# Designing a nanobody against a Runella response regulator

The target is a response regulator from Runella: MKNEKVNIFYIDDDADDRMLFEEALAEVDKSIALTALEDADELLYILDNPPPVPYLIFVDLNMPRKNGYQLLKEIKSNQSFRRFPVLILTTSAEEEAIENARLLGANAFITKPSNFASLKAILNKCLKLDWNIASPHGFVIGAN

The starting nanobody, numbered sequentially rather than by an antibody scheme: EVQLVESGGGLVQAGGSLRLSCVASGIFFDDDFLAWYRQPPGNERDWVATILEDGSVYADSVKGRFTVSRDNAKNTLYLQMNSLEPEDTATYYCWDFDYEIWGQGTLVTVSS

Backbone model:
């Protein structure tokens, strides 16, 4: 029996996307804890006082008030938080978004898939990778 | 209050070079996440290059020809443009991701 609980954070202001992510994650592995948040400052507050340590942090780029770039920059510039793997999960597939995320220190870039099965496949792939090595997969992780 | 002002644009022949500057007032760039964009005549604004501290990334269309750099002592962002092509003709804009502000732009015209 494993004593260690895997904890996933997902930050996205879109309630439908949060619901789909939660459902897909539960179908991949029901034992995984999910903390789904709609606000970037709420995430930063939780990270500063974290009872559970995140295994992976998924971040959407397009959010109000503090967007995913600003959030990513704050996570990766903080000595305590920069060790957490941050995966961008966003609708954009633009060259700019990918390269800016890479420059800011994201661990991977994922364009939101168009269907539920692809979302599950992506989550399963991300959970199987060893994020303790510098480049466990190519930076862009595709569903298509 | 807070302003970004681009300069250094002008008319240049294909194959030529220009250096653009973006000077901030009302803020210090420090470690801000900064970018250059360009808007060709009649088209939407395109990303050119981004710099964070000493790291930089470039659009494929300008890689190897353009270099972004910064001089925090002068509170200035630079874009060195070499081997200019007519397709580089655009109004060039400075963007600060941390303050979410644009400059007013500087026109670059590359003639054949």
């Amino acid at each position: 029996m494993k004593n260690e609980k895997v904890n996933i954070f997902y930050i996205d202001d879109d309630a439908d996307d949060r619901m789909l992510f939660e459902e897909a994650l539960a179908e991949v592995d029901k034992s995984i804890a999910l903390t789904a948040l709609e606000d970037a400052d709420e995430l930063l507050y939780i990270l500063d006082n974290p009872p559970p340590v995140p295994y992976l942090i998924f971040v959407d780029l397009n959010m109000p008030r503090k967007n995913g770039y600003q959030l990513l920059k704050e996570i990766k510039s903080n000595q305590s938080f920069r060790r957490f793997p941050v995966l961008i999960l966003t609708t954009s597939a633009e060259e700019e978004a990918i390269e800016n995320a890479r420059l800011l220190g994201a661990n991977a870039f994922i364009t939101k898939p168009s269907n539920f099965a692809s979302l599950k496949a992506i989550l399963n792939k991300c959970l199987k990778l060893d994020w303790n090595i510098a480049s466990p997969h190519g930076f862009v992780i595709g569903a298509n | 209050e807070v302003q970004l002002v681009e300069s250094g644009g002008g008319l240049v022949q294909a194959g030529g070079s220009l250096r653009l500057s973006c000077v901030a007032s009302g803020i210090f760039f420090d470690d801000d996440f900064l970018a250059w964009y360009r808007q060709p005549p009649g088209n939407e604004r395109d990303w050119v290059a981004t710099i964070l501290e000493d790291g930089s990334v470039y659009a494929d269309s300008v890689k190897g020809r353009f270099t972004v750099s910064r001089d925090n002592a002068k509170n200035t962002l630079y874009l060195q443009m070499n081997s200019l092509e007519p397709e580089d003709t655009a109004t060039y804009y400075c963007w600060d991701f941390d303050y979410e502000i644009w400059g007013q732009g500087t026109l670059v015209t590359v003639s054949s």

All structures and outcomes here are computer predictions, and none comes from a laboratory measurement.

## CDR1 and CDR3 around the target's Y69

The first candidate is F33D. The binder's F33, in CDR1, rests against Y69, N100, L103 and L104 of the target. By the model, the variant is far less likely to bind, and it has no reliable docked position. A short, charged aspartate probably cannot replace a ring among these largely nonpolar neighbours.

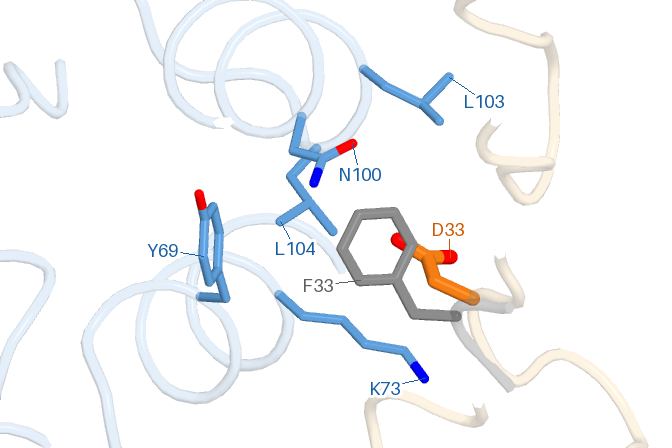
F33D overlaid on the earlier pose near Y69, N100, L103 and L104, with the old side chain gray, the new one orange and target residues blue. Dashes in these pictures mark polar contacts in a single prediction; some don't hold up in repeat predictions, and the text doesn't count them.

F33M/F97Y changes that same phenylalanine and another in CDR3, which also touches the target's Y69. The pair ranks better and becomes the working design. M33 keeps the contacts with Y69, N100 and L104, while Y97 stays against Y69 and adds hydrogen bonds to the target's E96 and N100. The new hydroxyl is a plausible source of the gain, but the two substitutions arrive together, so neither can take the credit.

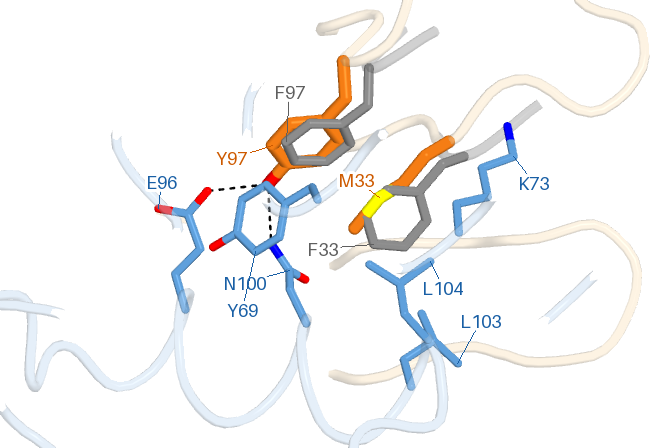
F33M/F97Y with the target's Y69, E96, N100, L103 and L104.

## CDR2 along the target helix

S56A alters a CDR2 serine that only grazes the target's L103. It is predicted to be neutral and is not kept. Alanine makes the same marginal contact, suggesting that the serine hydroxyl contributes little.

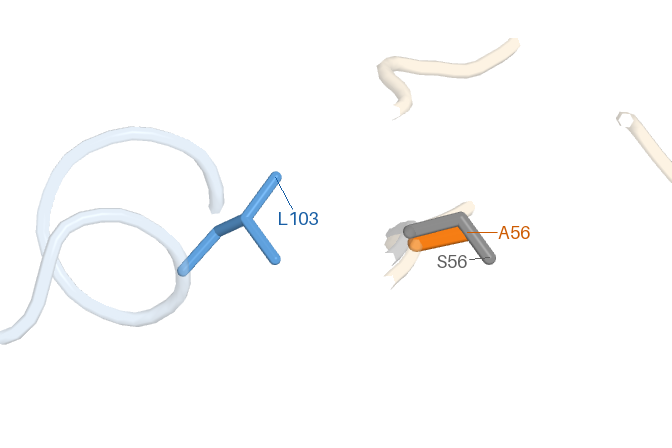
S56A beside the target's L103.

T50I replaces a CDR2 threonine that hydrogen-bonds to the target's N100 and sits against both N100 and L103. This candidate ranks far worse, with no dependable binding geometry. Isoleucine is larger and lacks a hydroxyl, so either crowding or the missing hydrogen bond could be responsible.

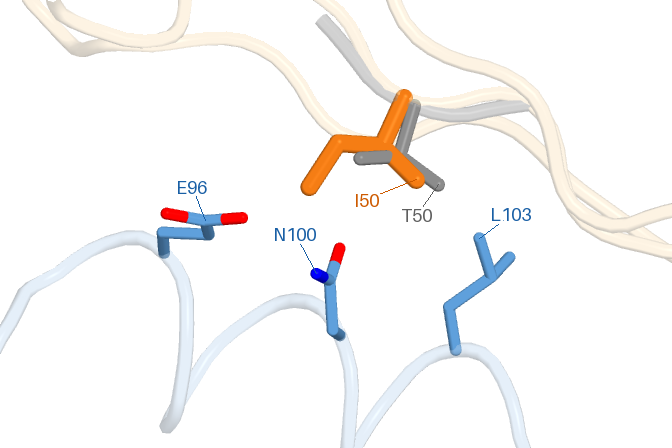
T50I overlaid on the earlier pose, with the target's E96, N100 and L103.

## The CDR3 loop and CDR1

Y99N changes a CDR3 tyrosine that makes no consistent contact with the target. The variant is predicted to bind more tightly, and N99 joins M33 and Y97 in the working design. The asparagine has no steady partner either, and the binder's neighbouring E100 loses its hydrogen bond to the target's N67. The contacts do not explain this gain.

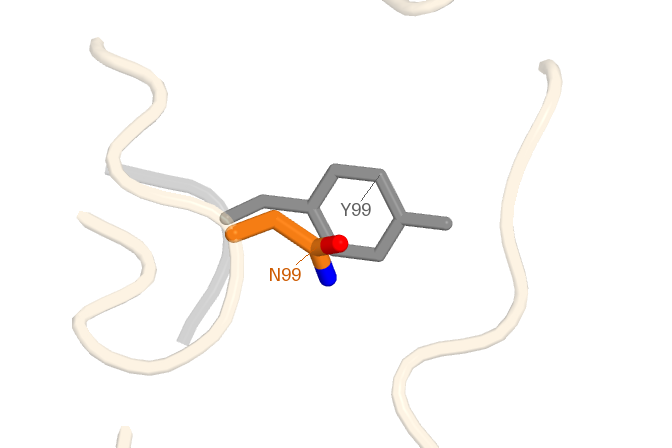
Y99N, with no target residue near enough to be drawn.

M33S returns to CDR1, where methionine lies against the target's Y69, N100 and L104. The result is expected to be a much weaker binder, and the model cannot place it with confidence. Serine is uncharged yet fares as poorly as aspartate did, which suggests that this position needs nonpolar bulk.

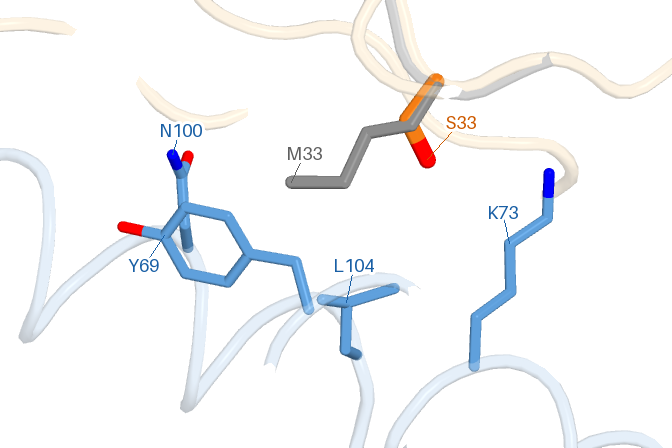
M33S overlaid on the earlier pose, with the target's Y69, N100 and L104.

## CDR2 facing E95, N100 and L103

T50A shortens the threonine that contacts the target's N100 and L103. It is predicted to be strongly deleterious, leaving the docking uncertain. Alanine should not crowd anything, so excess size cannot be the common problem with isoleucine. Both, however, lack the hydroxyl that bonds to N100.

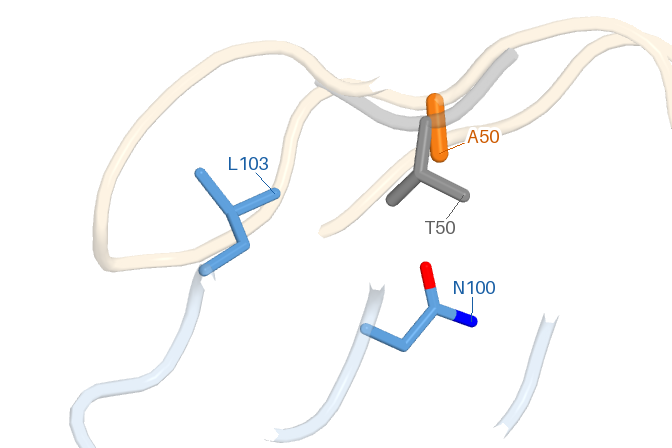
T50A overlaid on the earlier pose, with the target's N100 and L103.

A59H enlarges a CDR2 alanine that just brushes the target's E95. The candidate ranks about the same, so A59 stays. Histidine leans on E95 and hydrogen-bonds to it, and the binder's L52 picks up a contact with the target's K73. A bond at the edge of the site may gain little over the bonds both partners could make with water.

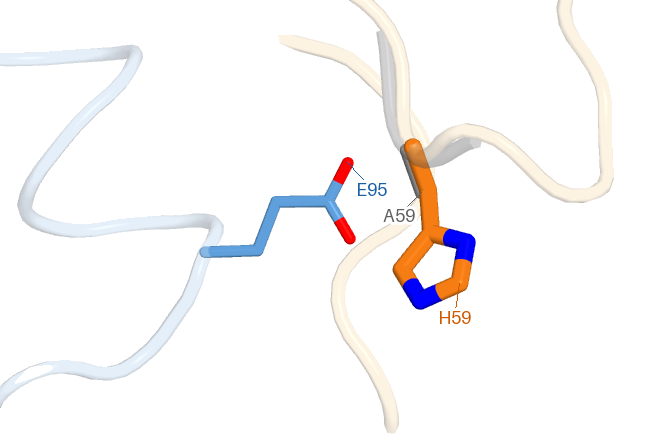
A59H beside the target's E95.

T50V puts a methyl group in place of the threonine hydroxyl that bonds to the target's N100. By the model, binding becomes far less likely, and no trustworthy complex emerges. Valine has nearly the same shape as threonine, making this the clearest evidence that the hydroxyl itself matters.

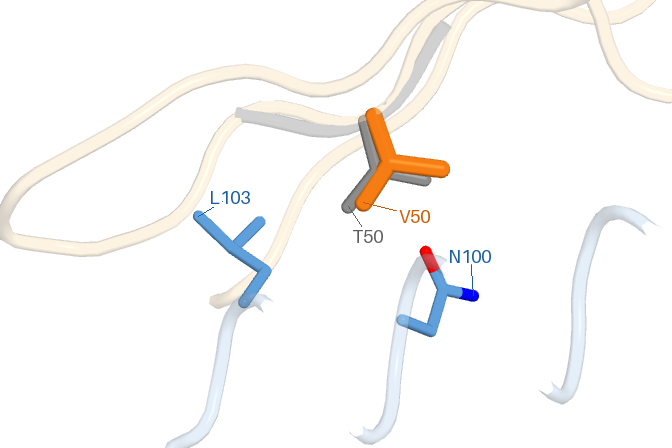
T50V overlaid on the earlier pose, with the target's N100 and L103.

## CDR3 between Y69 and E96

Y97G removes the side chain that rests on the target's Y69 and hydrogen-bonds to E96 and N100. The variant is predicted to bind much more weakly. Glycine makes a backbone hydrogen bond to the target's Q70, the binder's D98 gains packing against K73, and its E100 bonds to N67 again. These additions apparently cannot make up for the lost ring and hydroxyl.

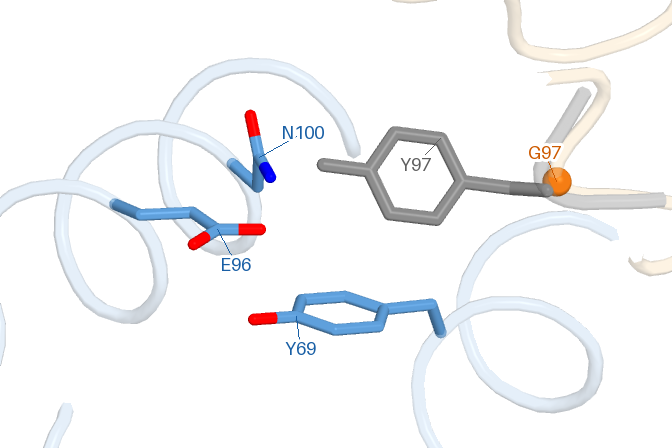
Y97G with the target's Y69, E96 and N100.

## CDR2 around the target's L103

G55I adds a side chain to a CDR2 position that scarcely reaches the target's L103. The predicted effect is neutral, and the working design keeps glycine. Isoleucine does settle against L103, but the binder's L52 loses its contact with the target's L104, so one hydrophobic contact may simply be traded for another.

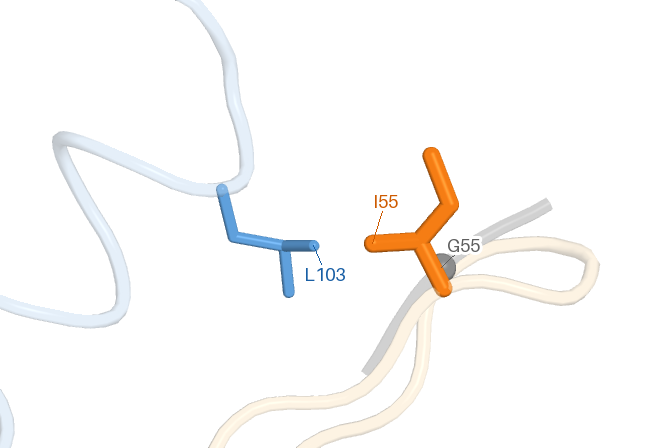
G55I beside the target's L103.

V57Y swaps a CDR2 valine that fits against the target's E99 and L103. It ranks far worse, and the model finds no convincing way to dock it. A tyrosine ring is probably too large for a position so close to the helix.

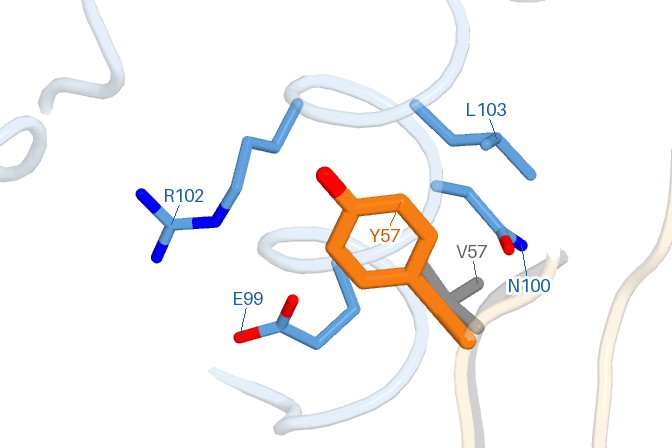
V57Y overlaid on the earlier pose, with the target's E99, N100, R102 and L103.

## CDR3 and CDR1 near N67, Y69 and K73

E100Y changes the CDR3 glutamate, now only in faint contact with the target's N67. The ranking is essentially unchanged, and the substitution is not carried forward. Tyrosine forms a hydrogen bond to N67, but this loop contact seems to count for little, consistent with its loss in Y99N.

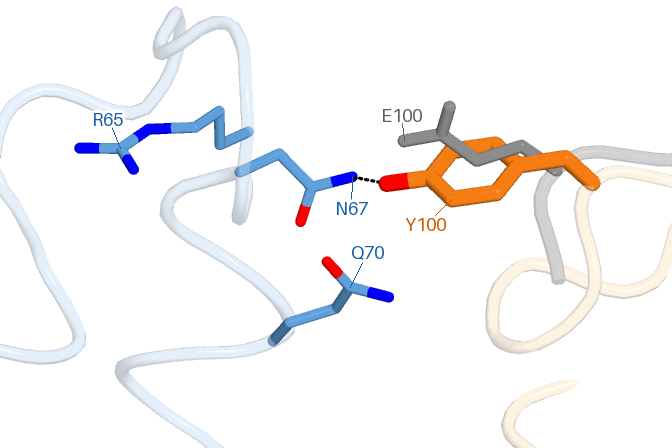
E100Y with the target's R65, N67 and Q70.

D32E/Y97H pairs a CDR1 aspartate that skims the target's K73 with the tyrosine that engages Y69, E96 and N100. This candidate is expected to be a weaker binder and is set aside. E32 remains marginal, while H97 keeps the Y69 contact but makes neither hydrogen bond. Those missing bonds are the likelier cause, although an effect of D32E cannot be excluded.

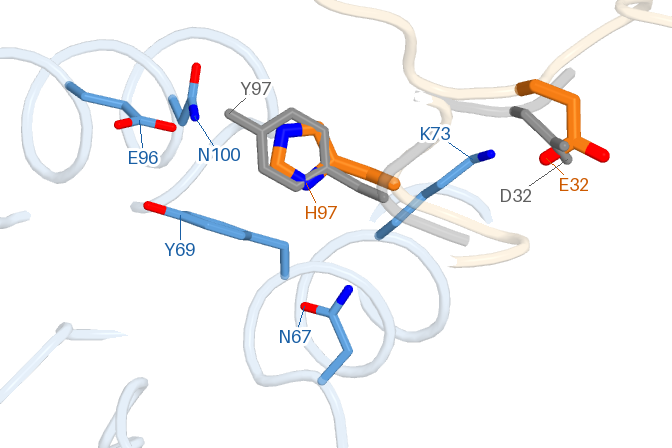
D32E/Y97H with the target's N67, Y69, K73, E96 and N100.

Y97L changes the same tyrosine alone, again at its junction with the target's Y69, E96 and N100. It is predicted to be deleterious, though less so than glycine. Leucine loses all three contacts and makes only a backbone hydrogen bond to the target's Q70. Nonpolar bulk seems an incomplete substitute for an aromatic ring with a polar tip.

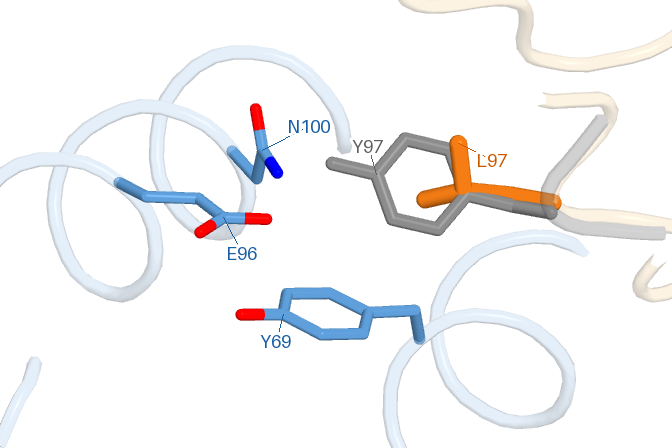
Y97L with the target's Y69, E96 and N100.

## CDR2 over L103 and L104

L52Y replaces a CDR2 leucine that lies on the target's L103 and L104. The variant is more likely to bind, by the model, and becomes the working design. Tyrosine keeps both contacts and also reaches the target's K73. Its broad ring probably covers the leucines and the nonpolar stem of the lysine together.

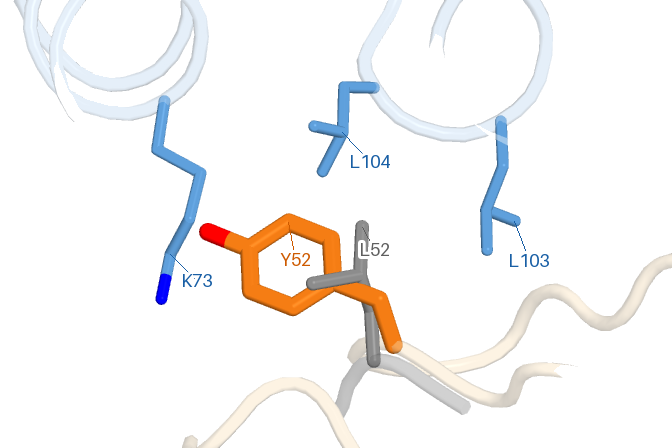
L52Y with the target's K73, L103 and L104.

S56L revisits the serine at the fringe of the target's L103. It ranks worse and is dropped. Leucine comes into no closer contact than serine or alanine did, so the contacts leave the decline unexplained.

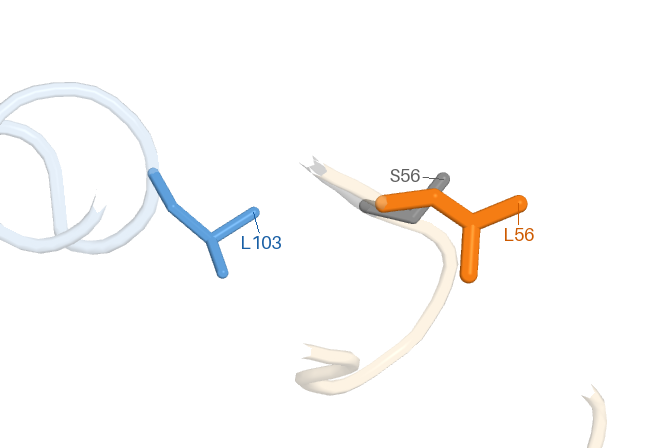
S56L beside the target's L103.

V57I adds one carbon to the valine that meets the target's E99 and L103. The candidate is predicted to bind far more weakly, so valine stays. Isoleucine retains both contacts and also touches the target's N100. Taken with V57Y, this suggests a tight space where extra bulk disturbs the fit, perhaps around the nearby bond from the binder's T50.

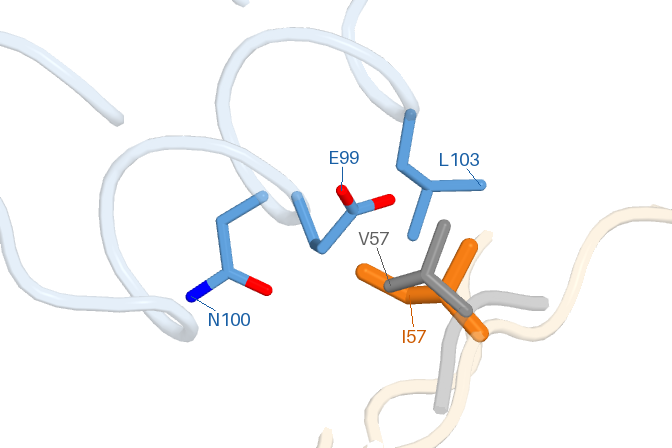
V57I with the target's E99, N100 and L103.

## The complex as a whole

The best design carries F33M/L52Y/F97Y/Y99N. It ranks far better than the starting nanobody, and its interface is predicted with confidence.

Its sequence is: EVQLVESGGGLVQAGGSLRLSCVASGIFFDDDMLAWYRQPPGNERDWVATIYEDGSVYADSVKGRFTVSRDNAKNTLYLQMNSLEPEDTATYYCWDYDNEIWGQGTLVTVSS

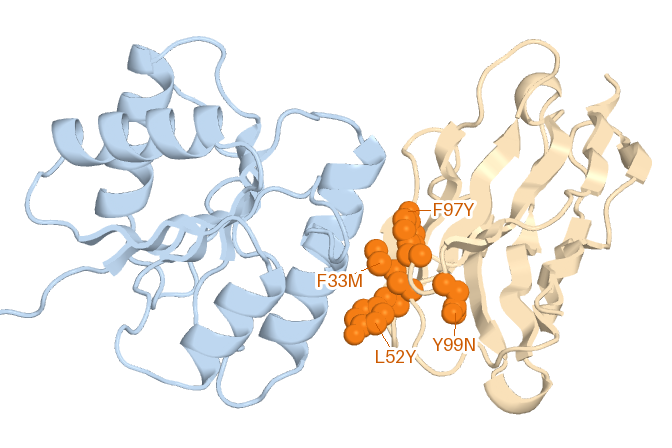
The final complex, with the target pale blue, the binder pale orange and the substituted side chains as orange spheres.

The predictions favor a binder that covers the target's helical surface from E95 to L104, along with Y69 and K73. At its centre, the target's N100 takes hydrogen bonds from the binder's T50 and Y97. Position 50 appears to need its hydroxyl, and position 97 does best with tyrosine, which also rests on Y69 and bonds to E96.

Around these, the model prefers a sizeable nonpolar side chain at binder position 33, a broad aromatic at 52 spanning K73, L103 and L104, and a compact valine at 57. Asparagine is favored over tyrosine at 99, for reasons that remain unclear.

The binder's framework residues Y37, W47 and D60 meet the target's acidic E95, E96 and E99, with D60 bonding through its backbone despite the like charge of E95. The binder's D98 forms a salt bridge with K73. None of these four was varied, so their importance is untested.

The predictions argue against small polar residues at 33, nonpolar ones at 50, extra bulk at 57, leucine at 56 and giving up the tyrosine at 97. New contacts at the rim, from positions 55, 59 and 100, bring no predicted gain.